Designing a nanobody against a RelE/StbE toxin

A phenylalanine on a beta strand, with two helices close by, is the landmark of our site. It belongs to a bacterial type II toxin-antitoxin mRNA interferase of the RelE/StbE family.

Here is the target: MIYSVKFTHQAEEDIVRLDKPIAQHVSNKIDWLSQSIEYITPFPFGDKYKGKYKLRVGDWRVIYSFEHTTQIITVYAVRHRSEVYKI

And here is our starting nanobody: QVQLQESGGGLVQPGGSLRLSCAASGRLPNVLSGSWFRQAPGKEREFVAVARVVDGETFYADSVQGRFTVSRDDAKNTVYLQMNSLKPEDTAVYYCAILQQLSTSRFTVYWGQGTQVTVSA

Predicted structure:
Amino acid sequence: MIYSVKFTHQAEEDIVRLDKPIAQHVSNKIDWLSQSIEYITPFPFGDKYKGKYKLRVGDWRVIYSFEHTTQIITVYAVRHRSEVYKI
Amino acid sequence: QVQLQESGGGLVQPGGSLRLSCAASGRLPNVLSGSWFRQAPGKEREFVAVARVVDGETFYADSVQGRFTVSRDDAKNTVYLQMNSLKPEDTAVYYCAILQQLSTSRFTVYWGQGTQVTVSA
């Protein structure tokens, strides 16, 4: 089962700002996530971002949540690993 | 291959107005947003404005809020930027970008080549 991916405004803005090779890598990893989410253990953000998870893409992190019943992944942000806790 | 081309740049006096257009060279389905960025000499590219398709929302950088208006023509896959009350600090090359959803889980971004806007007496 493949999850559908939706983006918040902040995620869209983050994506547009990425260098093209990085944006392509992020897109590929999100595609992988959409096919794999039911079979992996997502890495939560802990208390600060309750209900959010991170996906590593090189030096970047994709901040997302998912809903099993609707099969939707929501991407909230794409940030450099040095900036991920500022969200 | 789809290409974006900006137009409408030029030289204007402070307080003047310009309207930028960004047109795609071909079919561009499933657009998520159209946005404008700018880059002044010696500076990093900065966000100016975005028009989202899904909810029709617009967002602006603080420096242009109230002076610039971004819009889209869905039928023409064209993004516009109306720039009013122009100031010398608005001088930059203006780039449009279109975020496209390629599938339920994939996306890509297209960038234009840029159009020069110069605001000087």

Every structure and change in binding I describe is predicted rather than measured. Numbering runs sequentially along each chain, without an antibody scheme.

Our landmark is target Phe7. The binder's CDR3 reaches it, the strand at Val5 and the helix carrying Asp31, while CDR2 and the framework cover the target from His9 to Arg17. Each design is made from the best so far, the baseline.

We begin with phenylalanine in place of Arg52 in CDR2 and, in CDR3, valine in place of Thr104 and threonine in place of Ser105. Arg52 salt-bridges target Glu12 and hydrogen-bonds to the Phe7 backbone; the others bond to target Val5 and Asp31, respectively. After these mutations, predicted affinity is far lower. No reliable pose emerges, so the cause stays open.

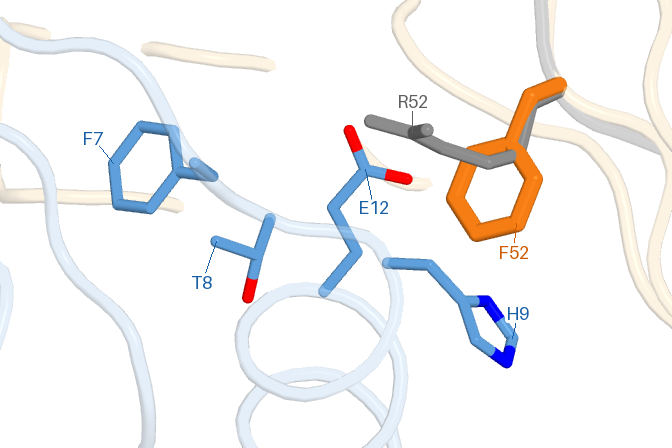
Phenylalanine in place of Arg52, overlaid on the baseline pose near target Phe7, His9 and Glu12, with the old side chain gray, the new orange and the target blue. Throughout, dashed lines are the polar contacts of just the one model drawn; the discussion ignores those that don't recur across predictions.

In CDR1, we try valine in place of Ser33 and arginine in place of Ser35. The serines just graze target Glu12 and Val16. Compared with the baseline, this produces looser predicted binding. The pose is uncertain, but arginine may be too bulky there.

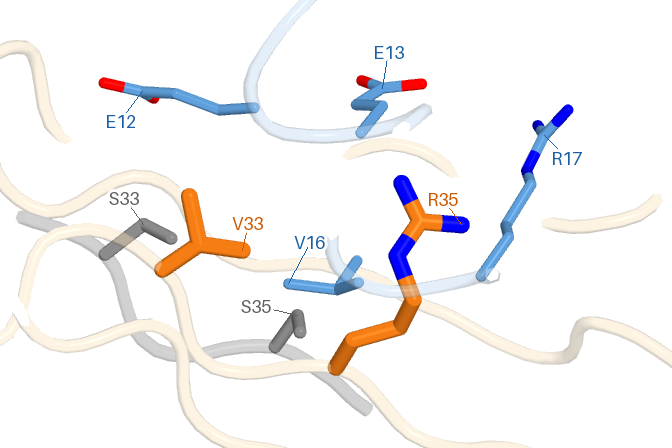
Arginine in place of Ser35 and valine in place of Ser33, near target Glu12 and Val16.

Next come asparagine in place of CDR1's Leu32, asparagine in place of CDR3's Gln101, and threonine in place of Ser105. The originals touch target Phe7, the Val5 backbone and Asp31, respectively. The call on predicted affinity: down. Thr105 keeps its hydrogen bond and adds packing, but neither asparagine keeps its predecessor's contact, which probably outweighs that gain.

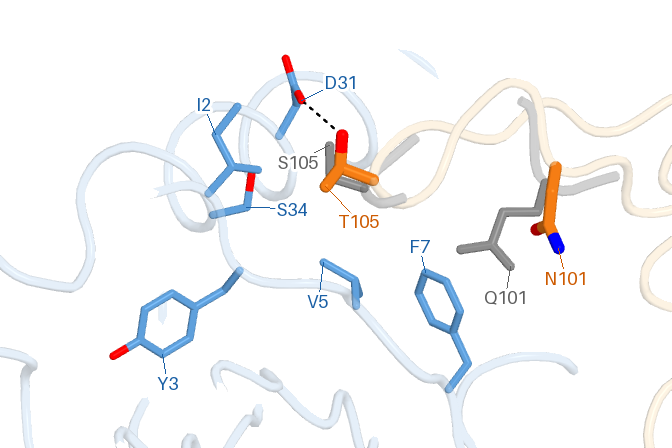
Threonine in place of Ser105 and asparagine in place of Gln101, near target Val5 and Asp31.

Now take glutamine in place of both Arg52 and Phe59 in CDR2, with histidine in place of CDR3's Leu99. Between them, the originals cover target His9 and Glu12. With these mutations, computed affinity is much lower. There is no trustworthy pose; lost nonpolar packing is one possible cause.

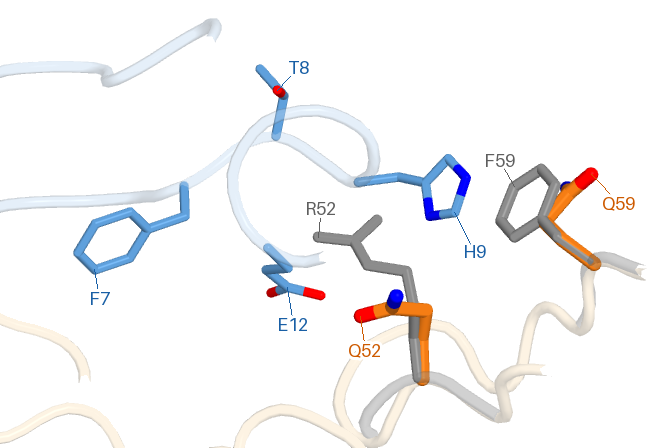
Glutamine in place of Arg52 and Phe59, overlaid on the baseline pose near target His9 and Glu12.

We try lysine in place of Arg52, proline in place of Ala97 and valine in place of Ser105. Arg52 and Ser105 bond to target Glu12 and Asp31, while Ala97, opening CDR3, brushes target Val16. Against the baseline, modelled binding is looser. The pose is unresolved, though proline could distort the loop's base.

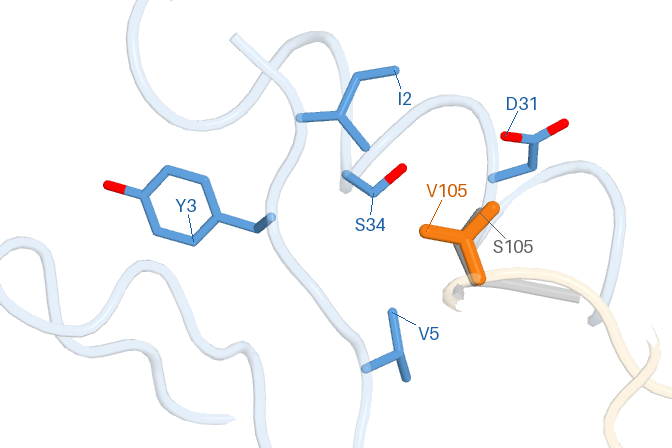
Valine in place of Ser105, near target Asp31 and Ser34.

Consider histidine in place of Phe59 and arginine in place of Leu99, where the originals rest against target His9 and Glu12. Predicted affinity reads down. His59 keeps its contact, Arg99 salt-bridges target Glu12, and binder Ser33 gains a bond there too. But the binder loses Leu32's contact with Phe7, Thr104's backbone bond to Val5 and Phe107's contact with Val26. Accommodating arginine seems to unsettle its neighbours.

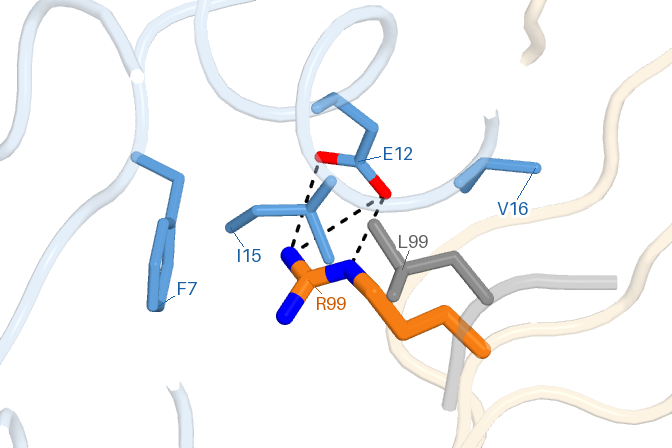
Arginine in place of Leu99, near target Phe7 and Glu12.

Next we put asparagine in place of Ser33, arginine in place of Gln101 and alanine in place of Thr104. Ser33 hardly reaches target Glu12; the other two bond to the target's Val5 backbone. After these mutations, predicted affinity is higher, and all three join the baseline. Asn33 now hydrogen-bonds to Glu12, and both Val5 bonds survive, alanine's because it uses the main chain. Asparagine's extra reach may help, though this design cannot isolate it.

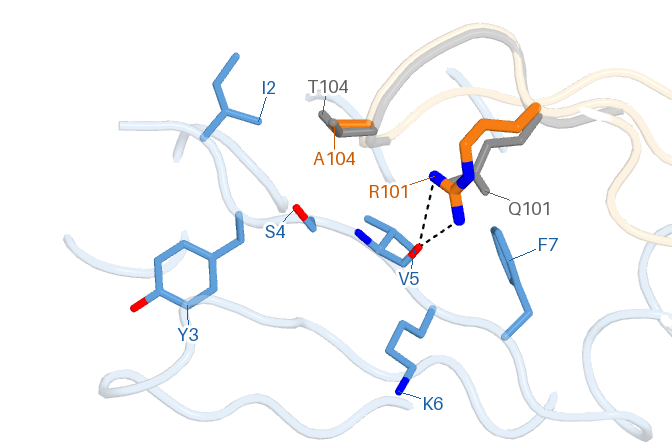
Alanine in place of Thr104 and arginine in place of Gln101, near target Val5 and Phe7.

Further along CDR3, we try valine in place of Ser105 and lysine in place of Arg106. Serine here hydrogen-bonds to target Asp31 and Ser34; arginine salt-bridges Asp31 and bonds to target Asn28. Compared with the baseline, the pair gives looser predicted binding. The salt bridge survives and packing shifts elsewhere, but those hydrogen bonds disappear. This polar patch probably values them above valine's added packing.

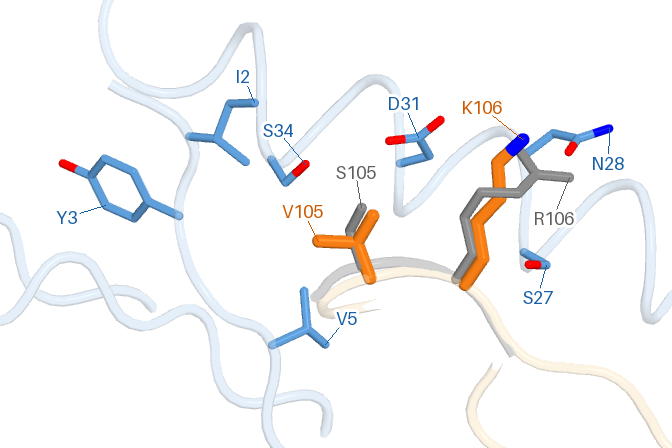
Valine in place of Ser105 and lysine in place of Arg106, near target Asn28, Asp31 and Ser34.

Now take methionine in place of Ser35, which skims target Val16, and aspartate in place of Arg52, the partner of target Glu12. The affinity prediction: sharply down. Without a dependable pose, I can only suggest repulsion from Glu12 or crowding by methionine.

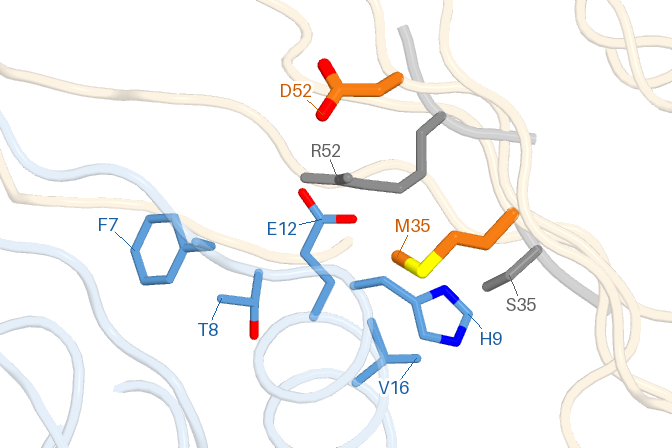
Aspartate in place of Arg52 and methionine in place of Ser35, near target Glu12 and Val16.

We try serine in place of Asn33, aspartate in place of Ser105 and tyrosine in place of Arg106. Asn33 bonds to target Glu12, the others to target Asp31 and its neighbours. Afterwards, expected affinity is far lower. No convincing pose appears, but adding an acid beside Asp31 while removing its positive partner is plausibly costly.

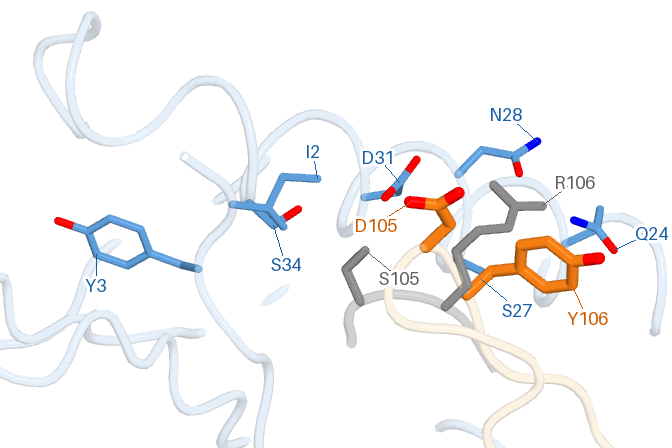
Aspartate in place of Ser105 and tyrosine in place of Arg106, overlaid on the baseline pose near target Asn28 and Asp31.

Consider methionine in place of Arg101 and serine in place of Ala104. Both originals bond to the target's Val5 backbone. Relative to the baseline, this produces far tighter predicted binding, and we keep both. Met101 trades its hydrogen bond for packing against target Phe7, while Ser104 keeps the backbone pairing and touches target Ser4. Binder Phe107 also reaches target Ala23. A flexible, nonpolar methionine likely suits the Phe7 ring, though serine may share the credit.

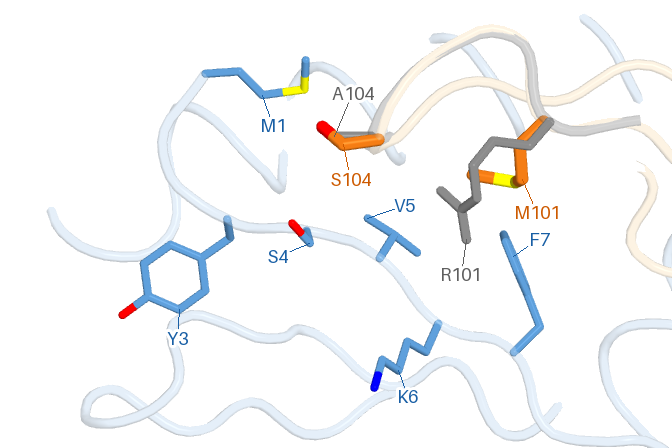
Serine in place of Ala104 and methionine in place of Arg101, near target Ser4, Val5 and Phe7.

Next come isoleucine in place of CDR1's Leu28, phenylalanine in place of Arg52 and arginine in place of CDR2's Glu57. Only Arg52 has steady target contacts, with Phe7, His9 and Glu12. The call on predicted affinity is up, making this the baseline. Phe52 lies across target His9, Glu12 and Glu13. Binder Arg57 and Asp55 engage His9 as Phe59 lets go, while Ile28 makes no lasting contact. CDR2 seems to find a better fit. Phe52 also appeared in our first design, so its accompanying residues evidently matter.

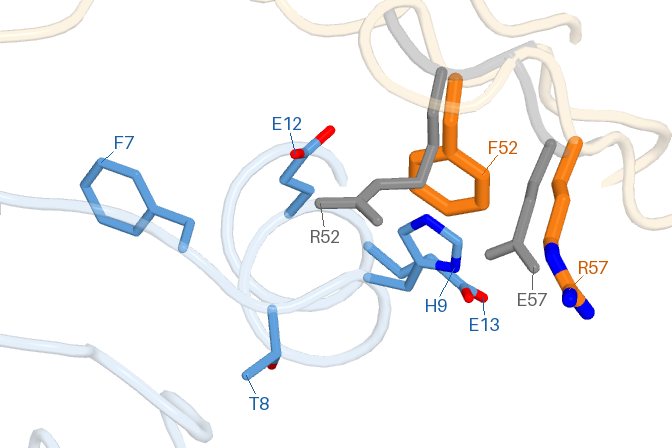
Phenylalanine in place of Arg52 and arginine in place of Glu57, near target His9, Glu12 and Glu13.

Now we put glutamine in place of Met101 and threonine in place of Ser104, where the baseline leans on target Phe7 and Ser4. After these mutations, modelled affinity is lower. Thr104 keeps serine's contacts, while Gln101 leaves Phe7 for the target's Val5 backbone. That suggests, without proving, that packing on the ring matters more than this bond.

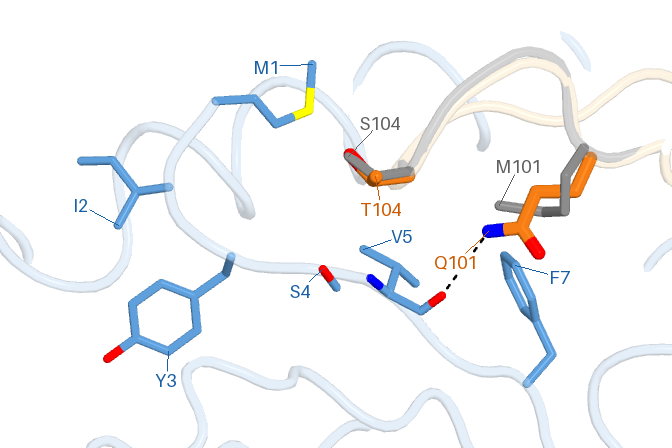
Threonine in place of Ser104 and glutamine in place of Met101, near target Ser4, Val5 and Phe7.

Take aspartate in place of Phe52, lysine in place of Arg106 and histidine in place of Phe107. Phe52 covers target Glu12 and Glu13, Arg106 holds target Asn28 and Asp31, and Phe107 nestles among target Phe7, Ile15, Ala23 and Val26. Against the baseline, predicted binding is much looser. The pose is unreliable; an acid facing acids and a polar ring in a hydrophobic pocket are both suspects.

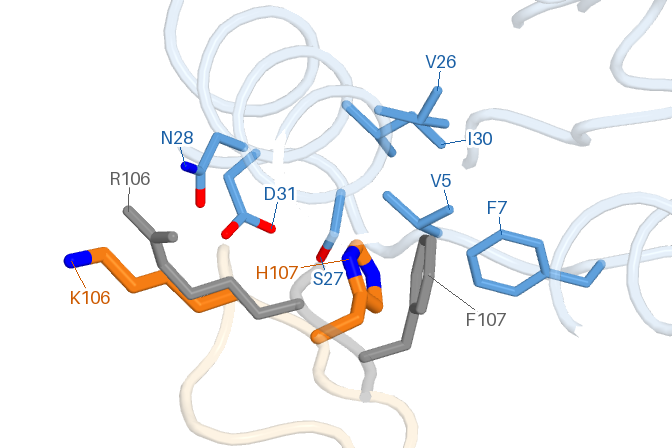
Histidine in place of Phe107 and lysine in place of Arg106, near target Phe7, Val26 and Asp31.

We try tyrosine in place of Leu32, tryptophan in place of Phe52 and lysine in place of Ser105. The originals' target partners include Phe7, His9 and Asp31, respectively. Computed affinity reads steeply down. No clear pose results, but every replacement is larger, so crowding is plausible.

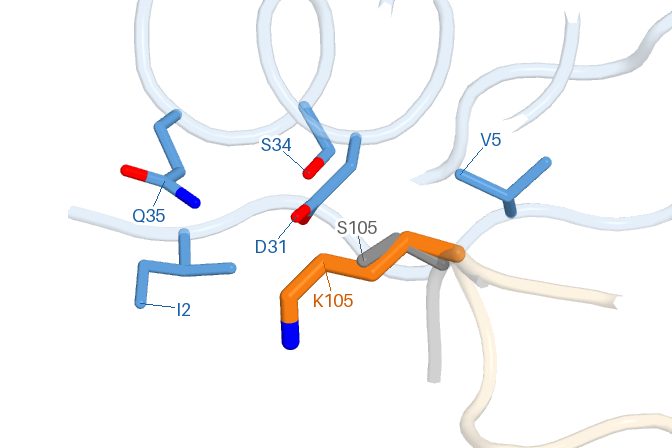
Lysine in place of Ser105, near target Asp31 and Ser34.

Consider tyrosine in place of Leu32, glutamate in place of Asn33 and serine in place of CDR2's Asp55. Leu32 touches target Phe7 and Glu12, Asn33 bonds to Glu12, and Asp55 to target His9. After these mutations, predicted affinity is far lower. With the pose in doubt, tyrosine's bulk, repulsion from Glu12 and a lost His9 bond all remain candidates.

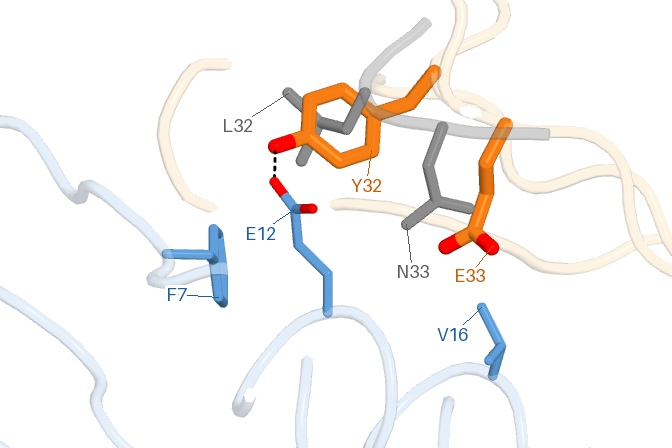
Tyrosine in place of Leu32 and glutamate in place of Asn33, near target Phe7 and Glu12.

Our best design therefore carries Ile28, Asn33, Phe52, Arg57, Met101 and Ser104. Its interface is confidently modelled, and its predicted binding is far better than the start's.

Here is its sequence: QVQLQESGGGLVQPGGSLRLSCAASGRIPNVLNGSWFRQAPGKEREFVAVAFVVDGRTFYADSVQGRFTVSRDDAKNTVYLQMNSLKPEDTAVYYCAILQMLSSSRFTVYWGQGTQVTVSA

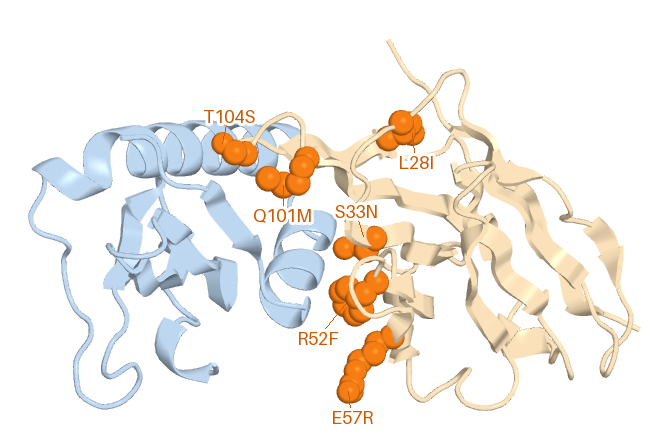
The final complex, with the target pale blue, the binder pale orange and side chains that differ from the start as orange spheres.

So what does this target want? Around its Phe7, the predictions favor nonpolar binder residues: Leu32, Met101 and Phe107. Along its strand, they favor a small residue at binder position 104, pairing backbones with target Val5. Target Val16 is covered by the binder's Leu99 and framework Phe37 and Trp111.

At target His9 and Glu12, the favored binder combines packing from Phe52 and Arg57 with hydrogen bonds from Asn33 and Asp55. At target Asp31, it keeps Ser105 and Arg106 for a hydrogen bond and a salt bridge.

The predictions discourage acids at binder positions 33, 52 and 105, extra bulk at 32, 35 and 105, and a salt bridge gained at the expense of neighbouring contacts. Because the mutations always come in groups, each preference remains an inference.